Student: The target is a bacterial glutaredoxin, and its site sets a chemical puzzle: apolar side chains such as Leu10, Phe37, Leu40 and Leu44 sit among charged ones such as Asp32, Lys41 and Arg47. How does a small helical binder cover the first group without leaving the second unanswered?
Target sequence: MKVNVIGSHLCTDTLYALVKLKDKKIEVEFEDISSSFPSLKAFLKARENNPIYNNVKKNGGIGIPFFTLEDGTRTFELDEVLKKIMED
Starting binder: SEARELLERLREMIRERIESGEFSEENGQVLLIYVDIMGRQYERDPRFRRAFRERPDEFLEMAEAAFGGEDEEPEDRRAARFLLEMMTILPEHL

Computed backbone of the complex, before any changes:
């Protein structure tokens, strides 16, 4: 199973998630939004165009970490990702 | 706090450079978001605060890896160099 993580190396929630996922014998793909100016610009544009971020934006949040699983699951919650992995 | 005031002055410096035209509006907003990410971690996480104060070289190294390239557009390079200069100075004042 593959998990994509959009986050930042400056974000402790992102780092915690990466550590927890590393131990699960799954392939983790990390997209670091703070790895370059173009990466950060691309994230902000994608966030503007994707309604899944609407509530996060209304609450003044950034929207990281963000998880996408191969089965189409998209969530901000690490616990949901971990539950899905254990169900497999 | 002194850290909160320093970060706010940094935001003001960025806004001034947008107004003067040194930064495009887009690049200025990118810098403000980067400062916002870092400021949130500094305020919320004692481990981040401690690491930032005790190991500033590691944060500068990460910033240089991310923003130290020379292949970016000239406008982006100008904003990235401002960010790198900021990361060199900021730990001395926090």
């Amino acid at each position: 199973m593959k998990v994509n993580v959009i986050g930042s190396h400056l974000c402790t929630d992102t780092l915690y998630a990466l550590v927890k996922l590393k131990d699960k014998k799954i392939e983790v793909e990390f997209e670091d939004i703070s790895s370059s100016f173009p990466s950060l610009k691309a994230f902000l544009k994608a966030r503007e165009n994707n309604p899944i971020y609407n509530n996060v934006k209304k609450n003044g949040g950034i929207g990281i970490p963000f998880f996408t699983l191969e089965d189409g699951t998209r969530t901000f919650e690490l616990d949901e990702v971990l539950k899905k992995i254990m169900e497999d | 706090s002194e850290a909160r005031e320093l970060l706010e002055r940094l935001r003001e410096m960025i806004r001034e450079r947008i107004e003067s035209g040194e930064f495009s509006e887009e690049n200025g907003q990118v810098l403000l978001i980067y400062v916002d990410i870092m400021g949130r971690q500094y305020e919320r996480d004692p481990r981040f605060r401690r690491a930032f104060r005790e190991r500033p070289d590691e944060f500068l190294e990460m910033a240089e890896a991310a923003f130290g390239g020379e292949d970016e557009e000239p406008e982006d390079r100008r904003a990235a160099r401002f960010l790198l200069e900021m990361m060199t100075i900021l730990p001395e004042h926090l």

Tutor: We take substitutions trial by trial, each against the best design so far, the parent sequence. Structures and outcomes alike are computed, and no experiment stands behind them. The starting binder has no predicted pose that can be trusted, so its contacts can't be described.

Student: Could Tyr34Phe, on the binder's second helix, weaken the interaction with the target?

Tutor: Unlikely; it should strengthen it. A dependable pose now appears, with binder Phe34 against target Leu40. Losing the polar hydroxyl probably suits that apolar neighbor, though the old contacts are unknown. Tyr34Phe joins the parent sequence.

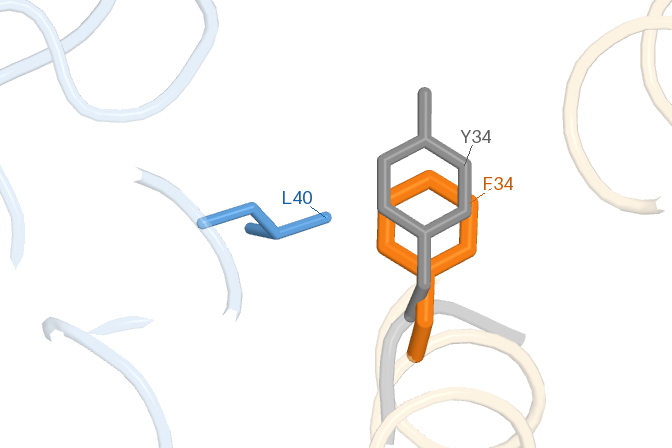
Tyr34Phe in close-up, with the old binder side chain gray, the new one orange and target Leu40 blue. In every panel, a dashed line is a polar contact in that particular model; a bond that most other predictions lack is treated as absent in the text.

Student: Rate Pro56Ser + Phe59Val + Met62Arg + Glu72Leu as positive, negative or null for affinity. The first three are on the third helix, the last in a loop.

Tutor: Strongly positive, most likely. Binder Met62 lies on target Leu10; Arg62 instead reaches target His9 and Phe30, hydrogen-bonds to His9 and forms a salt bridge with Asp32. Val59 gains contact with target His9 and Leu10, and Leu72 with target Pro38, where their predecessors have no steady contact. Residue 56 touches nothing steadily either way. Arginine's positive charge plausibly suits Asp32, but the pose shifts and the four changes can't be separated. All four are kept.

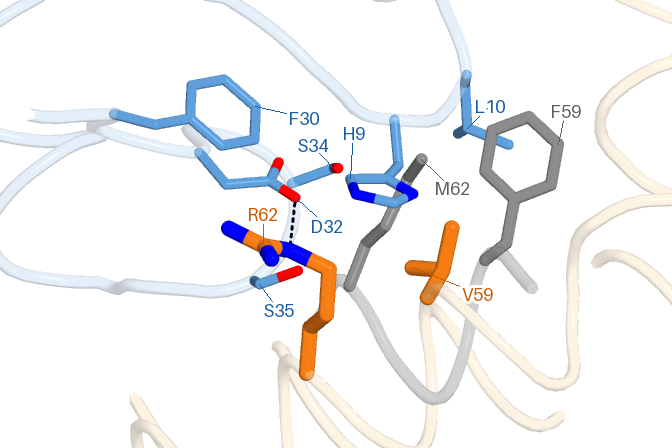
Met62Arg and Phe59Val in close-up, with target His9, Leu10, Phe30, Asp32, Ser34 and Ser35.

Student: What's the effect of Ile33Arg + Glu70Val on binding to the target? One is on the second helix, the other in the loop after the third.

Tutor: Strongly negative, by prediction. In the parent sequence, binder Ile33 covers target Leu44, while Glu70 hydrogen-bonds to target Ser36 and lies against Pro38. The variant has no reliable pose, so its new contacts are unknown. A charge facing Leu44 and the loss of a polar partner for Ser36 may both hurt. The parent sequence stands.

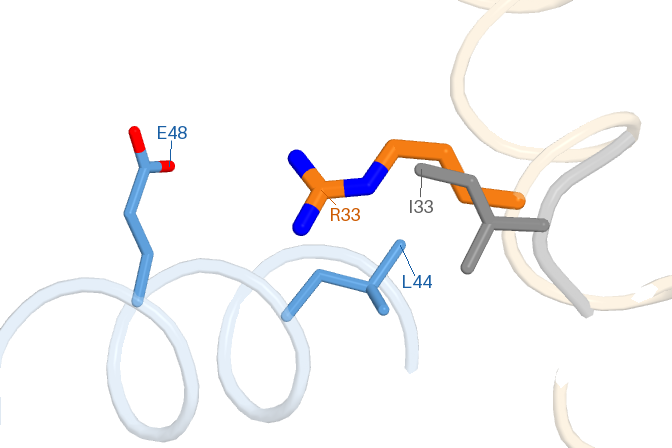
Ile33Arg in close-up, with target Leu44 and Glu48.

Student: Could Ala51Tyr + Arg55Ser + Arg62Asn + Met87Gln weaken the interaction with the target? Three are on the third helix, and residue 87 is on the fourth.

Tutor: Yes, it likely weakens it, and greatly. Binder Ala51 loses target Leu10, Arg55 loses Leu15, and Arg62 loses His9, Phe30 and Asp32; none of the replacements makes a steady contact. Gln87 does gain a hydrogen bond to the backbone of target Ser34, where Met87 has only light contact. That gain apparently doesn't compensate, perhaps because neutral asparagine can't pair with Asp32's charge. None of this is carried forward.

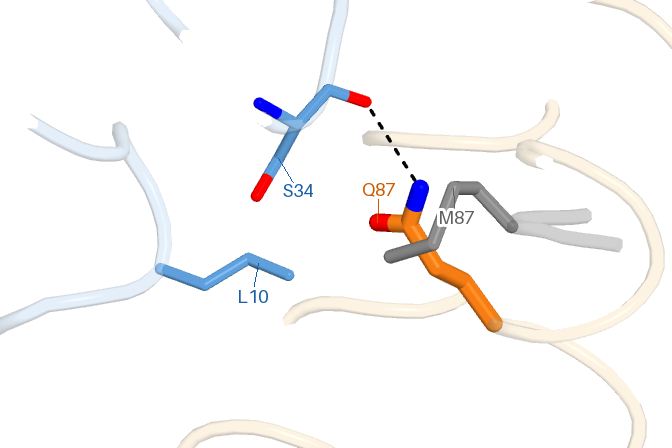
Met87Gln in close-up, with target Leu10 and Ser34.

Student: Rate Arg40Gln + Arg44Lys, both on the second helix, as positive, negative or null for affinity.

Tutor: Negative, most likely. Locally, little is lost: Gln40 gains contact with target Gly60, and Lys44 hydrogen-bonds to the backbone of target Asn59 where Arg44 uses that of Gly60. But the pose shifts, and binder Val30 and Leu31 both come away from target Phe37. That lost apolar contact may explain the drop, though neither substitution can be blamed alone. Both arginines stay.

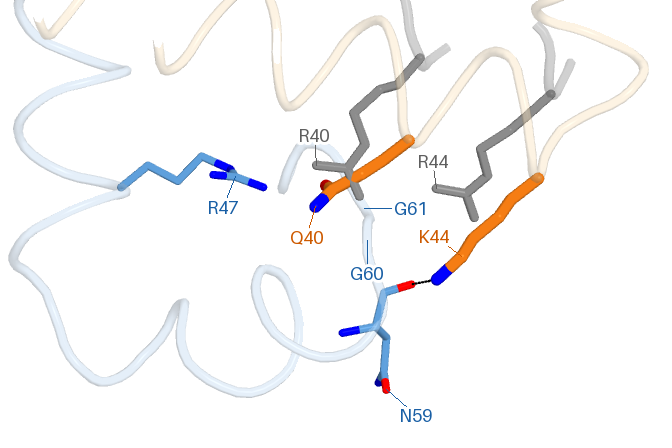
Arg44Lys and Arg40Gln in close-up, with target Arg47, Asn59, Gly60 and Gly61.

Student: What's the effect of Val30Asp + Glu75Asp on binding to the target? Residue 30 is on the second helix, 75 on the fourth.

Tutor: Positive, by prediction. Binder Val30 lies over target Phe37, Leu40 and Lys41; Asp30 forms a salt bridge with Lys41 and touches Leu44. Residue 75 has no steady contact before or after. Opposite charges at Lys41 are a likely reason, even though binder Glu26 gives up a salt bridge with target Lys45. Both substitutions enter the parent sequence.

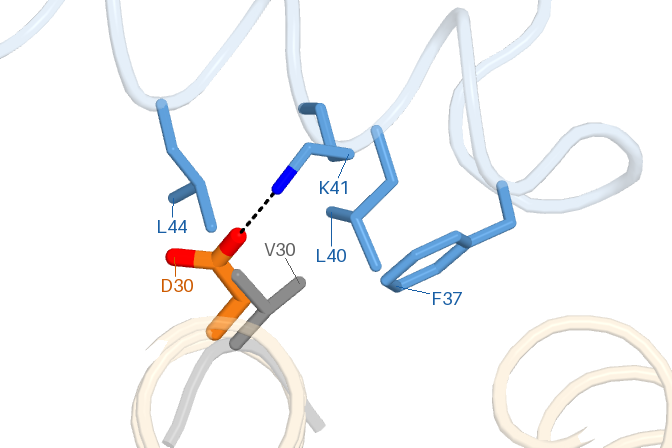
Val30Asp in close-up, with target Phe37, Leu40, Lys41 and Leu44.

Student: Could Phe52Met, on the third helix, weaken the interaction with the target?

Tutor: Yes, it likely weakens it. Binder Phe52 rests on target Leu10, and Met52 keeps only a faint touch. Binder Val59 also leaves Leu10, and Ala80 leaves target Phe37. Methionine is apolar too, so the aromatic ring's broad surface may be what matters. Phe52 stays.

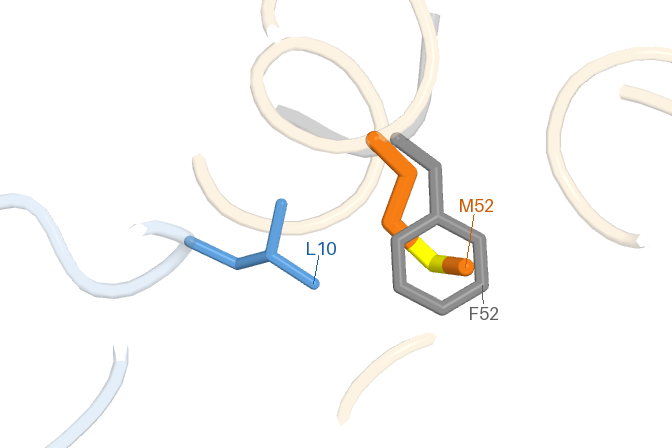
Phe52Met in close-up, with target Leu10.

Student: Rate Glu70His + Ala79Leu as positive, negative or null for affinity. Residue 70 is in the loop, 79 on the fourth helix.

Tutor: Strongly negative, most likely. His70 loses Glu70's hydrogen bond to target Ser36 and its contact with Pro38. Leu79 spreads from target Phe37 onto Ser34, Ser35 and Ser36 as well, yet the pose shifts and binder Phe48 and Ala51 leave target Leu10. The larger leucine may force that shift, but the pair can't be split. The parent sequence is unchanged.

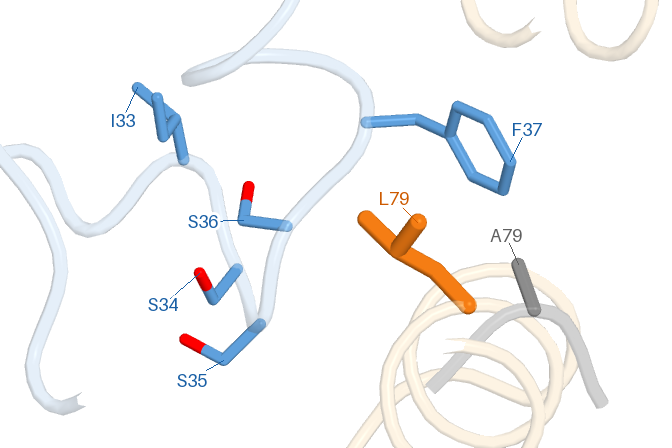
Ala79Leu in close-up, with target Ile33, Ser34, Ser35, Ser36 and Phe37.

Student: What's the effect of Asp30Leu + Ile37Gln + Phe48Met + Arg62His on binding to the target? The first two are on the second helix, the others on the third.

Tutor: Strongly negative, by prediction. Leu30 touches target Phe37, Leu40, Lys41 and Leu44 but gives up the Lys41 salt bridge. Gln37 keeps target Ile62, adding a hydrogen bond to its backbone, but loses Arg47. Met48 swaps target Leu10 for Thr12 and Tyr16, and His62 keeps His9 but loses Phe30 and Asp32. Two lost salt bridges are a plausible cause, with the shares unknown. All four are dropped.

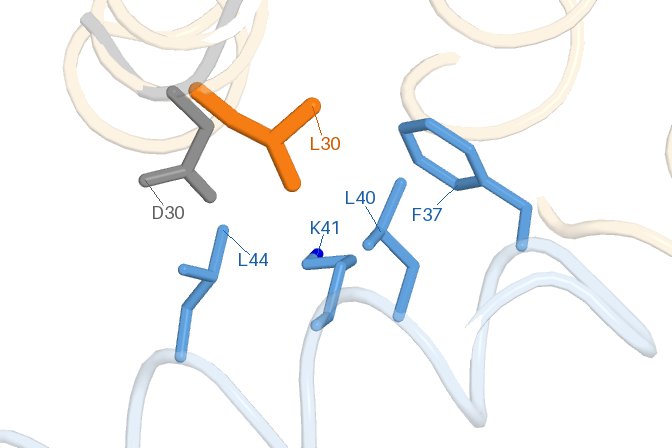
Asp30Leu in close-up, with target Phe37, Leu40, Lys41 and Leu44.

Student: Could Leu31Ala + Phe48Ala + Ala80Val + Leu83Val weaken the interaction with the target? They fall on the second, third, fourth and fourth helices.

Tutor: Yes, it likely weakens it, and greatly. In the parent sequence, binder Leu31, Ala80 and Leu83 meet target Phe37, Leu83 also meets Ser36, and Phe48 covers Leu10. The variant's pose is too uncertain to read. Three of the four changes trim apolar side chains, which probably thins the cover over Phe37 and Leu10. The parent sequence holds.

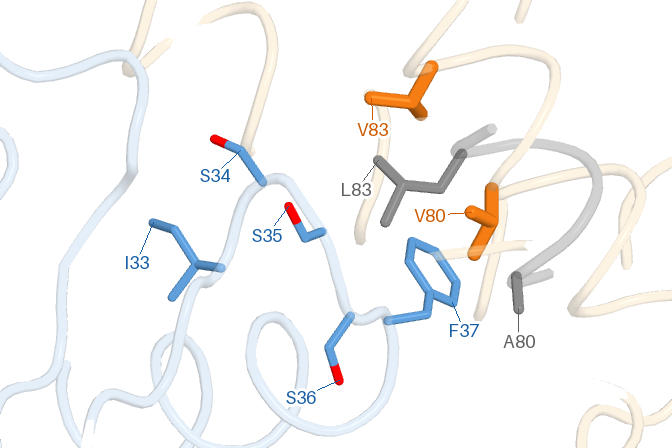
Leu83Val and Ala80Val in close-up, with target Ile33, Ser34, Ser35, Ser36 and Phe37.

Student: Rate Asn27Trp + Arg44His + Ala51Leu + Phe52Val as positive, negative or null for affinity. Two are on the second helix and two on the third.

Tutor: Strongly negative, most likely. Binder Asn27 sits against target Phe37 and hydrogen-bonds to Lys41; Arg44 hydrogen-bonds to the backbone of Asn59 and Gly60; Ala51 and Phe52 both meet Leu10. No trustworthy pose shows what replaces these contacts. Tryptophan is far bulkier than asparagine and may not fit, but no single change can be blamed. Nothing is kept.

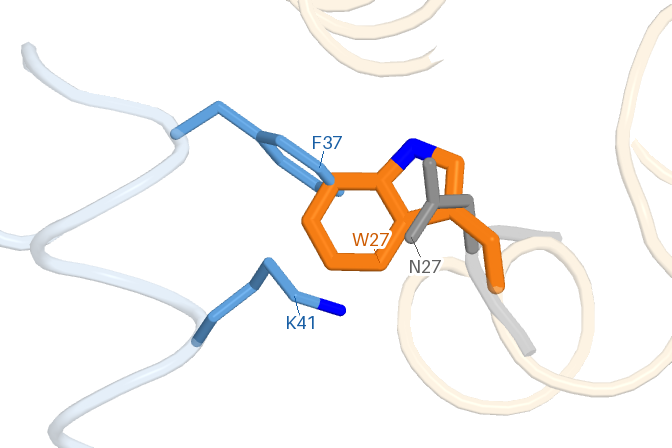
Asn27Trp in close-up, with target Phe37 and Lys41.

Student: What's the effect of Arg55Tyr, on the third helix, on binding to the target?

Tutor: Strongly negative, by prediction. Both side chains touch target Leu15, but Tyr55 lacks Arg55's hydrogen bond to the backbone of target His9. Binder Ala63, Ala66 and Leu83 also lose their contacts with target Ser35 and Ser36. The missing hydrogen bond probably contributes, though it seems a small change for so large a drop. Arg55 remains.

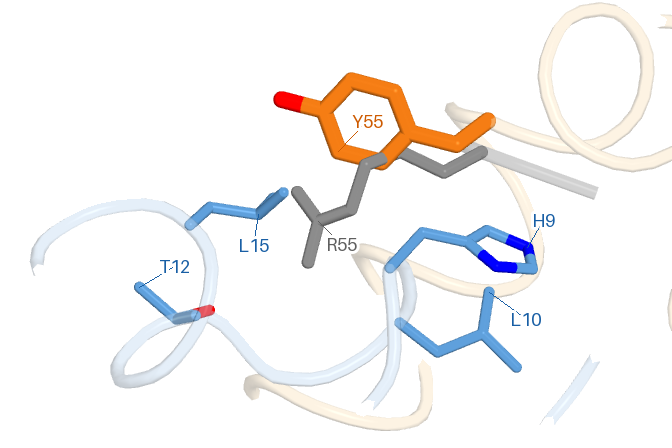
Arg55Tyr in close-up, with target His9, Leu10, Thr12 and Leu15.

Student: Could Arg40Phe + Phe48Trp + Arg62Leu + Ala66Leu weaken the interaction with the target? Residue 40 is on the second helix, the rest on the third.

Tutor: Yes, it likely weakens it, and greatly. Binder Arg40 rests on target Gly60, close to the like charge of Arg47; Phe48 covers Leu10; Arg62 pairs with Asp32; Ala66 sits on Ser36. The variant's pose is unreliable, so the cause stays open, but leucine at 62 leaves Asp32's charge without that partner. The parent sequence stays as it is.

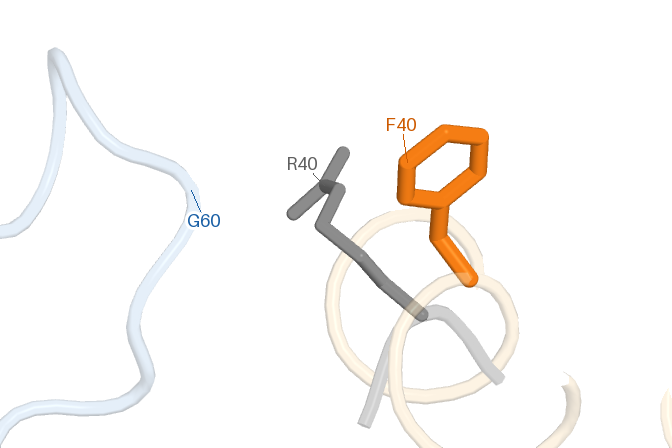
Arg40Phe in close-up, with target Gly60.

Student: Rate Pro91Phe, near the end of the fourth helix, as positive, negative or null for affinity.

Tutor: Positive, most likely. Binder Pro91 has no steady contact, while Phe91 reaches target Leu10. A large aromatic side chain plausibly adds apolar cover there, and this substitution stands alone, so the predicted gain is its own. Phe91 joins the parent sequence.

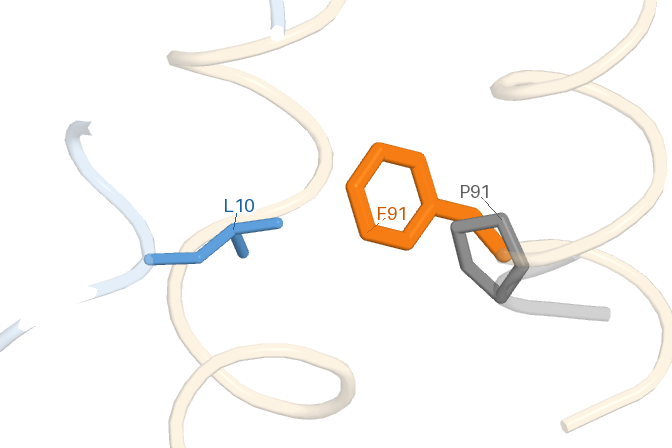
Pro91Phe in close-up, with target Leu10.

Student: What's the effect of Phe52Gly on binding to the target?

Tutor: Negative, by prediction. Glycine has no side chain to lay on target Leu10, so only slight contact remains. Binder Phe34 also loses target Ser34, and Ala80 loses Phe37. As with methionine here, weaker cover of Leu10 is the likely reason. Phe52 is retained.

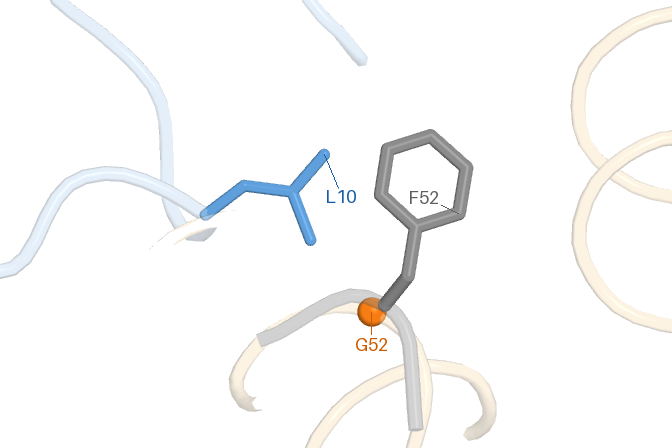
Phe52Gly in close-up, with target Leu10.

Student: Could Asn27Phe + Arg62Tyr, on the second and third helices, weaken the interaction with the target?

Tutor: Yes, it likely weakens it, and greatly. Binder Asn27 hydrogen-bonds to target Lys41 beside Phe37, and Arg62 touches His9 and Phe30 while pairing with Asp32. The new pose can't be trusted, but phenylalanine can't make that side-chain hydrogen bond and tyrosine lacks arginine's positive charge. Which loss counts more is unknown. Neither is adopted.

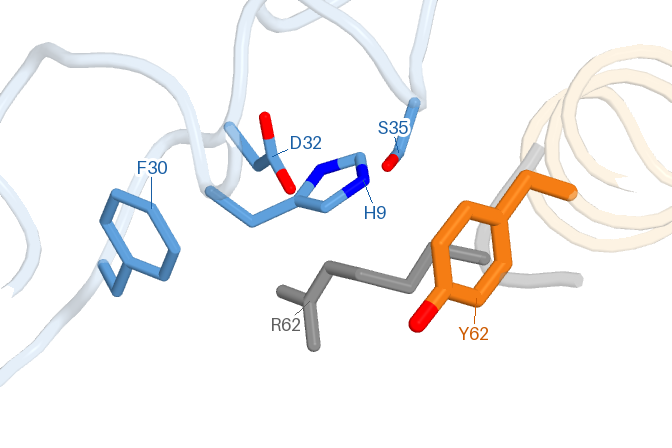
Arg62Tyr in close-up, with target His9, Phe30, Asp32 and Ser35.

Student: So which sequence comes out best?

Tutor: The one carrying Tyr34Phe, Pro56Ser, Phe59Val, Met62Arg, Glu72Leu, Val30Asp, Glu75Asp and Pro91Phe. It is predicted to be far better than the start, with a confident modelled interface.
Final binder: SEARELLERLREMIRERIESGEFSEENGQDLLIFVDIMGRQYERDPRFRRAFRERSDEVLERAEAAFGGEDLEPDDRRAARFLLEMMTILFEHL

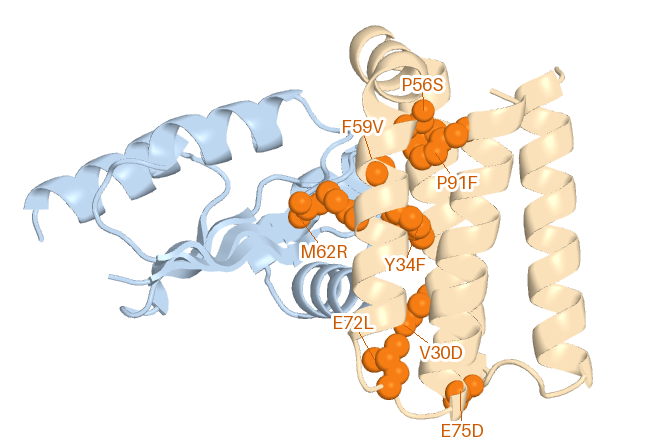
The whole final complex, with the target pale blue, the binder pale orange and the side chains that differ from the start as orange spheres.

Student: What, then, does this target want from a binder?

Tutor: The predictions favor broad apolar cover over target Leu10, from phenylalanine at binder positions 48, 52 and 91, with small Ala51 beside them. The evidence is cleanest at 52, where methionine and glycine each fare worse alone, and at 91, where phenylalanine helps alone. Target Phe37 is covered by Leu31, Ala79, Ala80 and Leu83; trimming the leucines or enlarging the alanines appears only in losing combinations.

Around that cover, charge should meet its opposite. Arg62 suits target Asp32, and asparagine, histidine, leucine and tyrosine there all sit in losing groups. Asp30, with Glu26 and Asn27 nearby, suits target Lys41. Arg55 is favored at the backbone of target His9, since tyrosine alone fares far worse. Arg44 at target Gly60 and Glu70 at target Ser36 look useful too, on evidence from combinations only.

At position 34, phenylalanine is favored over tyrosine. What to avoid is a charge at position 33, facing target Leu44, and, more tentatively, bulky aromatics in place of Asn27. A new contact is no guarantee either: several losing variants gain one while contacts elsewhere disappear.